# Mutating a minibinder against a Spirochaetia response regulator

The target is a two-component system response regulator from Spirochaetia, or possibly one domain of it.

Target sequence: MHQILIVEDDRINSLVLQRFLDSDYSFDVAYSGHQALEYLERKKYDLVLMDINLGDPSLDGVEVLRRYQKTAKNQNTPSIAVTAYAMMGDREKLLAHGFLEYLTKPVDREVLRQNMERILSNPPH

Starting minibinder, 65 residues: DDDDDDEKIIRLMEERLQKGEVNKEELRQYKKILRYMIVEAIKKNSPKSKILKEKLKKFLKKLKQ

The two are predicted to dock like this:
Amino acid sequence: MHQILIVEDDRINSLVLQRFLDSDYSFDVAYSGHQALEYLERKKYDLVLMDINLGDPSLDGVEVLRRYQKTAKNQNTPSIAVTAYAMMGDREKLLAHGFLEYLTKPVDREVLRQNMERILSNPPH
Amino acid sequence: DDDDDDEKIIRLMEERLQKGEVNKEELRQYKKILRYMIVEAIKKNSPKSKILKEKLKKFLKKLKQ
Repeated sequence: MHQILIVEDDRINSLVLQRFLDSDYSFDVAYSGHQALEYLERKKYDLVLMDINLGDPSLDGVEVLRRYQKTAKNQNTPSIAVTAYAMMGDREKLLAHGFLEYLTKPVDREVLRQNMERILSNPPH
Repeated sequence: DDDDDDEKIIRLMEERLQKGEVNKEELRQYKKILRYMIVEAIKKNSPKSKILKEKLKKFLKKLKQ
């Protein structure tokens, strides 16, 4: 069973994502960038679902990705960006930072699961 | 279970709305989440999910005002 890390500081959004993963995935939930980095230091994940805005401008989802990619345990772990904003160029910027995919809130269950299945079945590198 | 998670989501939405902590963009997202939950409750069609469905519909109608 694939190991997923959900990184989302909003409790409602976090519960919605957990509901969408249901029993098909094993997952841990981080409610802050700091908690996410603690999990990523201790455990290997197959995929990260990363909210970009984590309520701390000094440690957003981009910075969390940058930091965990320097760890031995999760340096190649793919991340899907999940964000409330879809401005021109946001997708290209997030992909350039190393996110494998970009999803806007509210997340569509089938779109999320299709992207997860694609990435987990054909991991990068 | 799934029903417990849905009730937690509703309770949290209600708490934030009562506190005035919900902006227009967040409200729009709540409406979309509630519509999804209503569709899922209809599909489940259990005695408990029928009660949840009516609660969700009433809550969504309140948000559209």

The site combines the target's helical residues R11, I12, L15, V16, R19, F20 and R109 with its loop residues D10, D22, K105 and P106, placing hydrophobic surface alongside charges of both signs.

On the binder's first helix, I9, L12 and M13 meet the hydrophobic surface, D2 and D6 form salt bridges with target R19, and R16 pairs with target D10. On its second helix, Y30 rests against target I12, K32 against target P106, I33 against target V16, and Y36 against target F20 and R109.

Each step mutates the best design so far, called the parent. Every structure and effect on binding described here comes from computation, not experiment.

## Step 1: I9L

When I9L is introduced into the parent, predicted binding declines. Binder I9 sits against target L15 and V16, whereas the leucine variant cannot be placed reliably. Leucine is just as large and similarly hydrophobic, which suggests that shape matters here. The parent stays.

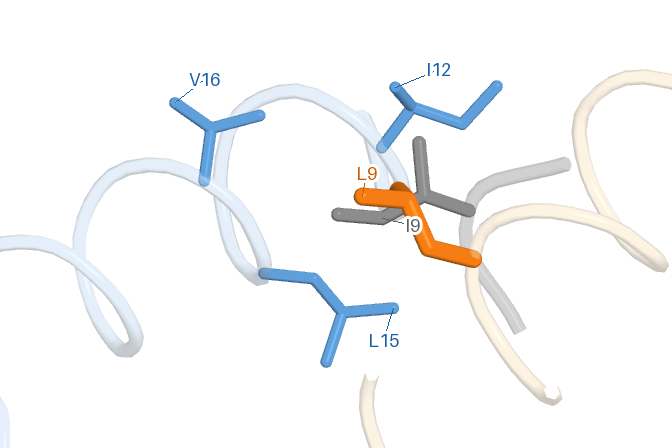
I9L near target I12, L15 and V16, with the old side chain gray, the new one orange and target residues blue. Each close-up shows one of several predicted models, with close polar atoms joined by dashes; the text follows the consensus of the predictions, so the two can differ.

## Step 2: I9T

For the binder carrying I9T, modelled association is disfavored relative to the parent, and the binding arrangement is again uncertain. Threonine branches like isoleucine but is smaller and polar, probably a poor match for target L15 and V16. Binder I9 is retained.

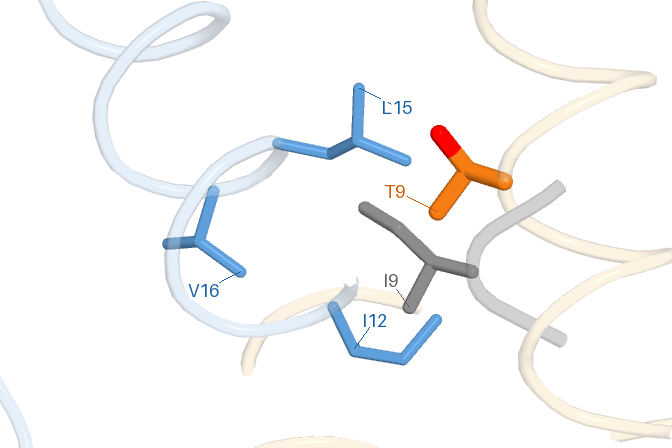
I9T beside target I12, L15 and V16.

## Step 3: V39K+L60Y

Under V39K+L60Y, predicted binding is better. Neither position, on the binder's second and third helices respectively, makes a consistent target contact before or after. Elsewhere, binder Y36 gains a hydrogen bond to target R109. The benefit may be indirect, and neither mutation can be credited separately. Both pass into the new parent.

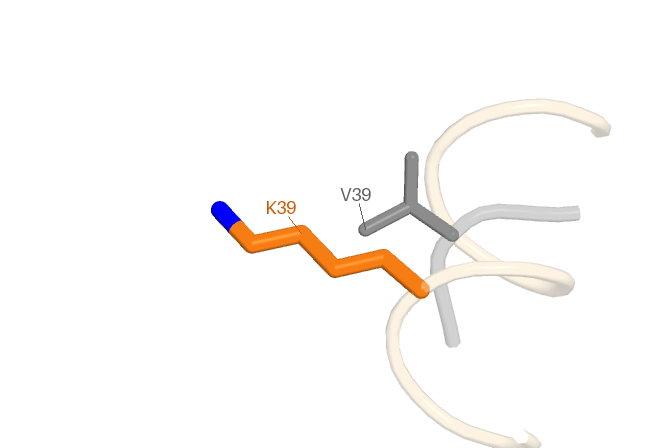
V39K, with no target residue close enough to draw.

## Step 4: I9Y

Taken alone, I9Y is expected to make binding far weaker than the parent's. No dependable arrangement emerges to replace isoleucine's contacts with target L15 and V16. The ring is plausibly too bulky for a spot that also seems sensitive to branching and polarity. The mutation is dropped.

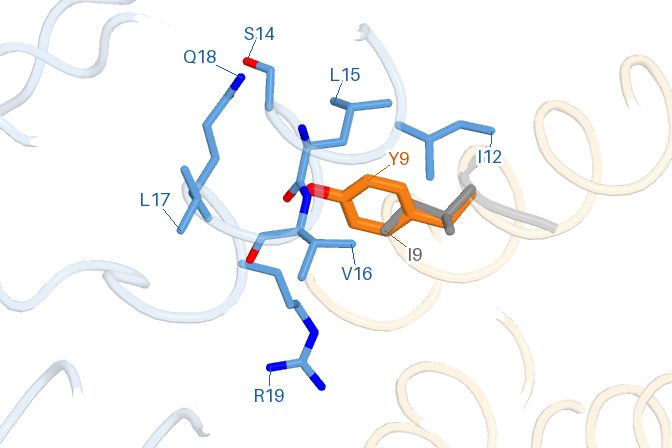
I9Y laid onto the parent's pose, among target residues including I12, L15, V16 and R19.

## Step 5: Y30W

When Y30W enters the parent, computed binding improves. Both rings lie against target I12 from the binder's second helix. With no new partner to explain the gain, one possibility is that the larger indole covers this hydrophobic side chain more fully. Y30W is carried forward.

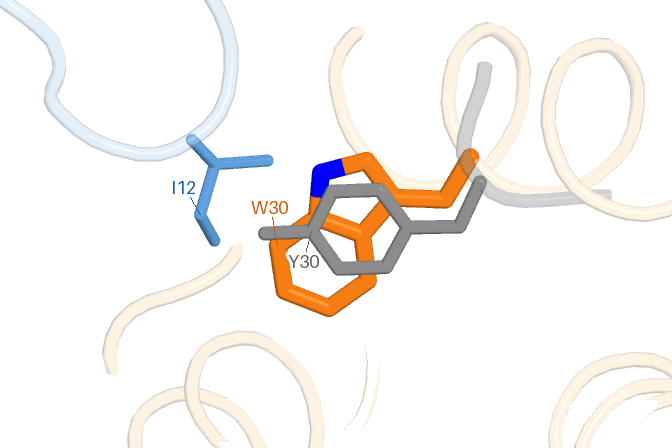
Y30W next to target I12.

## Step 6: D6W+L12K

For the binder carrying D6W+L12K, predicted association is strongly disfavored. In the parent's first helix, D6 forms a salt bridge with target R19, and L12 leans on target R11 and I12. The variant has no trustworthy placement. Losing the acid could hurt, as could putting lysine near the target's positive R11, but the effects cannot be separated. Neither mutation is kept.

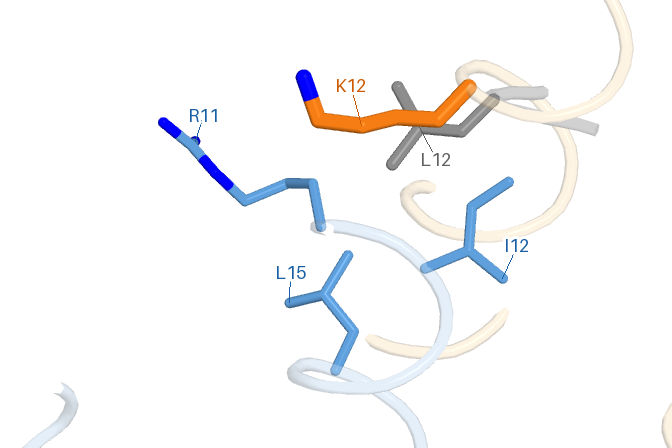
L12K with target R11, I12 and L15.

## Step 7: Q29K

Under Q29K, modelled binding is worse. Q29, on the binder's second helix, lies against target K105 and P106, and lysine keeps both contacts. A positive charge beside target K105 may be unwelcome, although the contacts alone do not establish this. The parent stands.

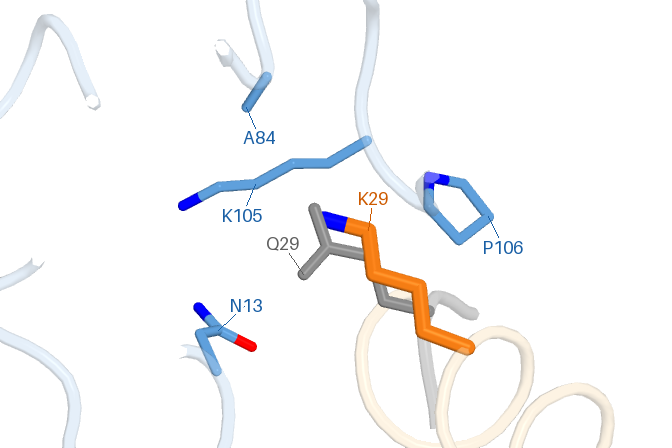
Q29K near target N13, A84, K105 and P106.

## Step 8: I10L+Y36F

Taken as a pair, I10L+Y36F is expected to give tighter binding than the parent. Binder position 10 has no lasting target contact with either side chain. Binder F36 meets target F20 and R109 as tyrosine did, so the hydroxyl appears dispensable, while binder L12 loses its contact with target R11. These changes do not explain the gain or show which mutation supplies it. Both are kept.

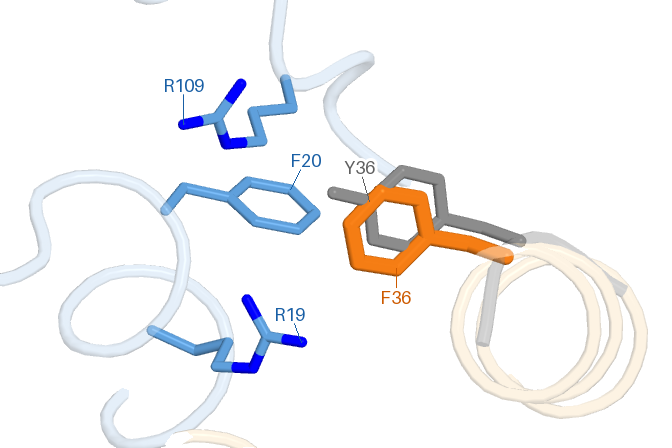
Y36F with target R19, F20 and R109.

## Step 9: R16N

When R16N is introduced, predicted binding declines. From the binder's first helix, R16 forms a salt bridge with target D10 and lies along target I12. The short, neutral asparagine loses the bridge and only grazes that isoleucine, suggesting that charge and reach are useful here. Arginine stays.

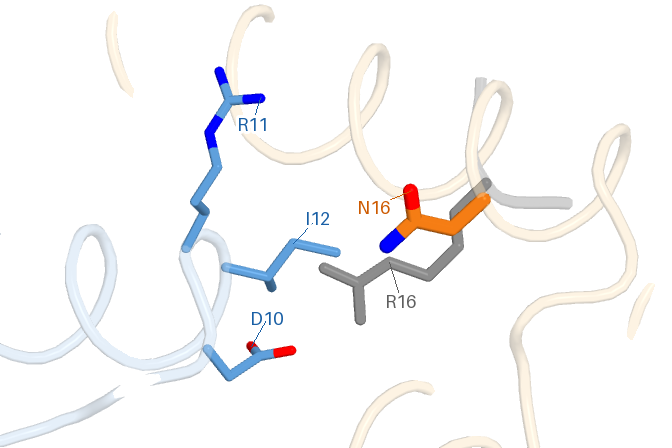
R16N beside target D10, R11 and I12.

## Step 10: D2P

For the binder carrying D2P, computed association is about on par with the parent. D2, at the start of the binder's first helix, pairs with target R19 but also sits near the negative target D22. Proline merely brushes the arginine. Removing an attraction and a repulsion together may roughly cancel out. The parent is unchanged.

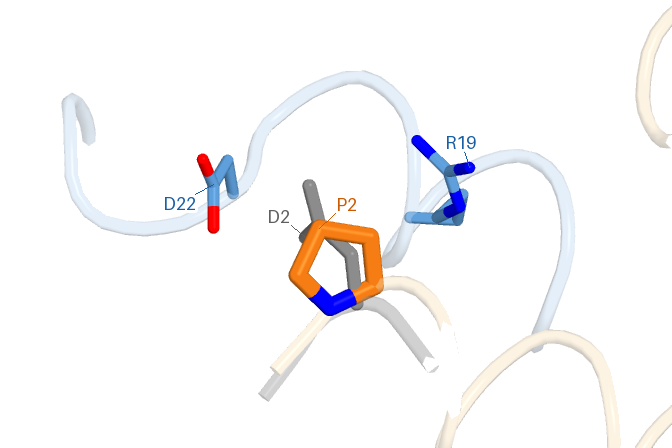
D2P near target R19 and D22.

## Step 11: R16Y+W30Y

Under R16Y+W30Y, predicted binding is far worse. Both tyrosines still contact target I12, but the salt bridge to target D10 disappears. Binder Q29 also loses touch with target P106, while binder K8 is no longer close to the like charge of target R11. Steps 5 and 9 suggest that both mutations could contribute to the decline. The pair is discarded.

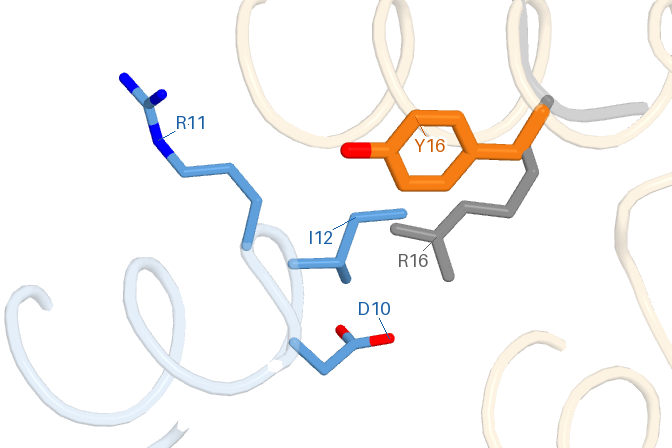
R16Y with target D10, R11 and I12.

## Step 12: D6E+Q29T

The D6E+Q29T variant is expected to bind far less tightly than the parent. Binder E6 preserves the salt bridge to target R19 but loses aspartate's close packing against it. Binder T29 reaches target P106 but no longer target K105. Either loss of fit could matter, even with the charges conserved, and neither mutation is adopted.

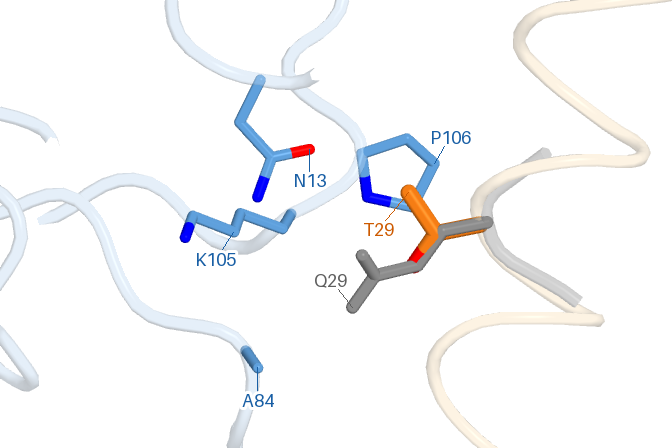
Q29T near target N13, A84, K105 and P106.

## Step 13: D5I

When D5I is introduced into the parent, modelled binding improves. D5, on the binder's first helix, hardly reaches target R19. Isoleucine settles against that arginine, and binder F36 gains a contact with it too. Arginine has a hydrocarbon stem as well as a charged tip, so a nonpolar neighbor may complement the acids already pairing with it. D5I joins the parent.

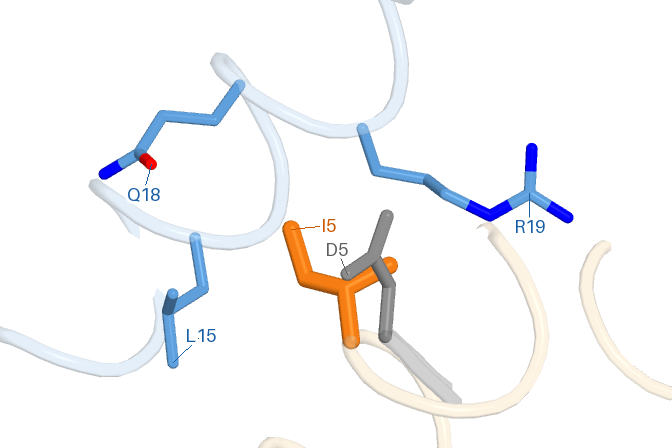
D5I beside target L15, Q18 and R19.

## Step 14: K8D

For the binder carrying K8D, predicted association roughly matches the parent's. K8, on the binder's first helix, rests on target L15 but lies near the positive target R11. Aspartate removes that like-charge pairing and most of the leucine contact, perhaps an even trade. Lysine remains.

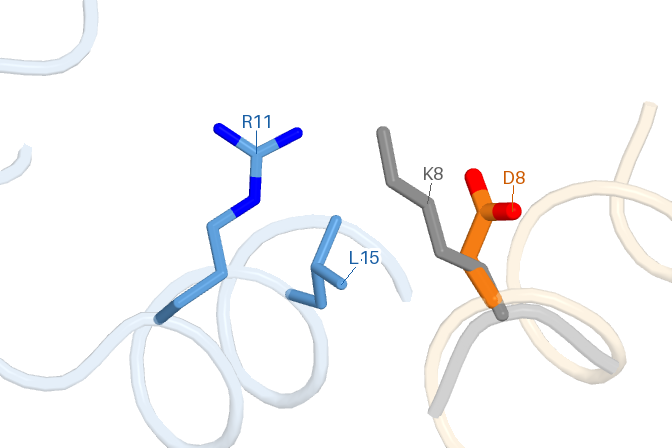
K8D with target R11 and L15.

## Step 15: D2P

Under D2P, now tried in the parent containing I5, computed binding is essentially unaffected. This time proline sits more fully against target R19, again giving up both the salt bridge and the like-charge approach to target D22. The same balance as in step 10 may apply. The parent keeps D2.

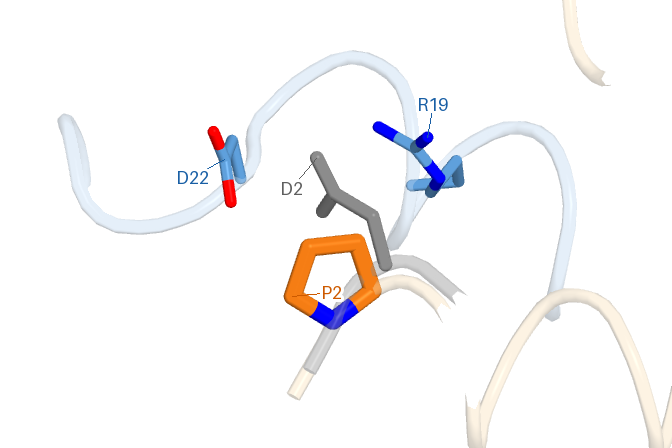
D2P alongside target R19 and D22.

## Step 16: D2H+D6R

Taken together, D2H+D6R is expected to weaken binding greatly. Binder H2 contacts target R19 and hydrogen-bonds to target D22, but both original salt bridges to the arginine vanish, and binder R6 puts a positive charge beside it. Binder I5 and F36 also lose contact with target R19. A new bridge to it from binder E40 apparently cannot compensate. The parent is retained.

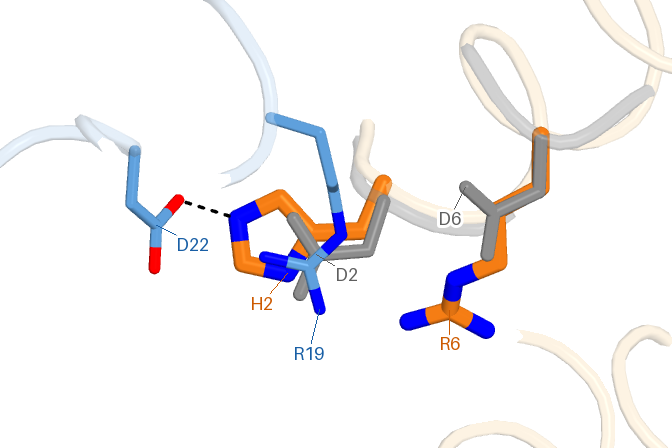
D2H+D6R near target R19 and D22.

## Step 17: F36W

When F36W is introduced, predicted binding holds about steady. Tryptophan meets target R19, F20 and R109 just as phenylalanine does, so the larger ring seems tolerated without adding much. Binder F36 stays.

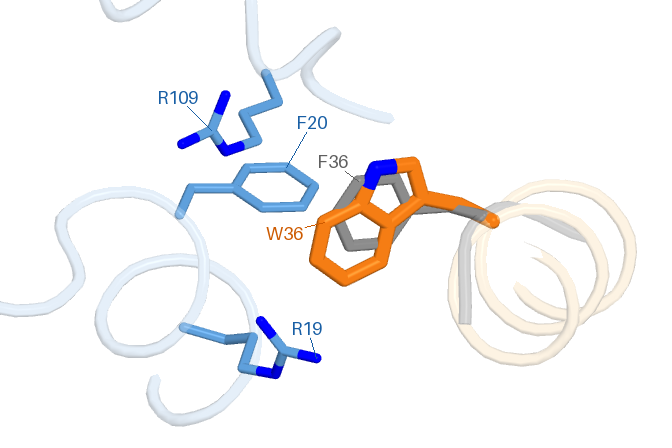
F36W with target R19, F20 and R109.

## The resulting design

The best design carries D5I+I10L+Y30W+Y36F+V39K+L60Y and is predicted to bind far better than the start. Its interface is modelled with confidence and includes the contact between binder L12 and target R11 that was absent at step 8.

Final sequence: DDDDIDEKILRLMEERLQKGEVNKEELRQWKKILRFMIKEAIKKNSPKSKILKEKLKKFYKKLKQ

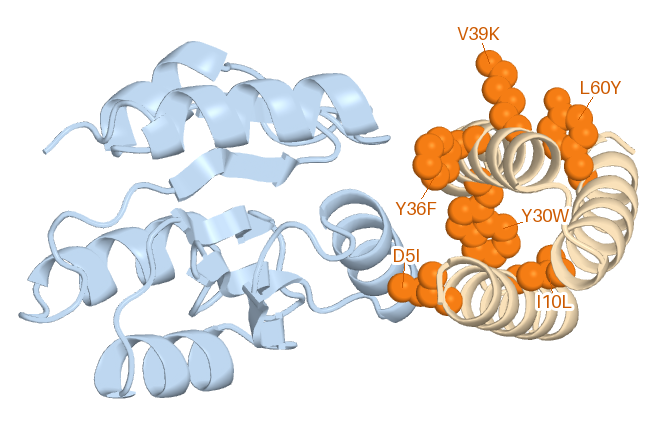
The final complex, with the target pale blue, the binder pale orange and side chains that differ from the start as orange spheres.

## What this target wants from a binder

The predictions favor hydrophobic coverage of target I12, L15, V16 and F20. Binder position 9 prefers isoleucine to leucine, threonine and especially tyrosine. Position 30 prefers tryptophan to tyrosine, while position 36 accepts phenylalanine or tryptophan about equally. Binder L12, M13 and I33 complete this surface, though their individual contributions are untested.

Around it, the predictions favor binder R16 paired with target D10, and glutamine over lysine at binder position 29, beside target K105. Target R19 appears best served by an acid and a nonpolar neighbor, binder D6 and I5, although D6 is only ever mutated as part of a pair. Binder positions 2 and 8 tolerate the replacements tried. The changes to avoid, by these predictions, are reshaping binder I9, removing the bridge to target D10, and adding positive charge beside the target's own basic residues.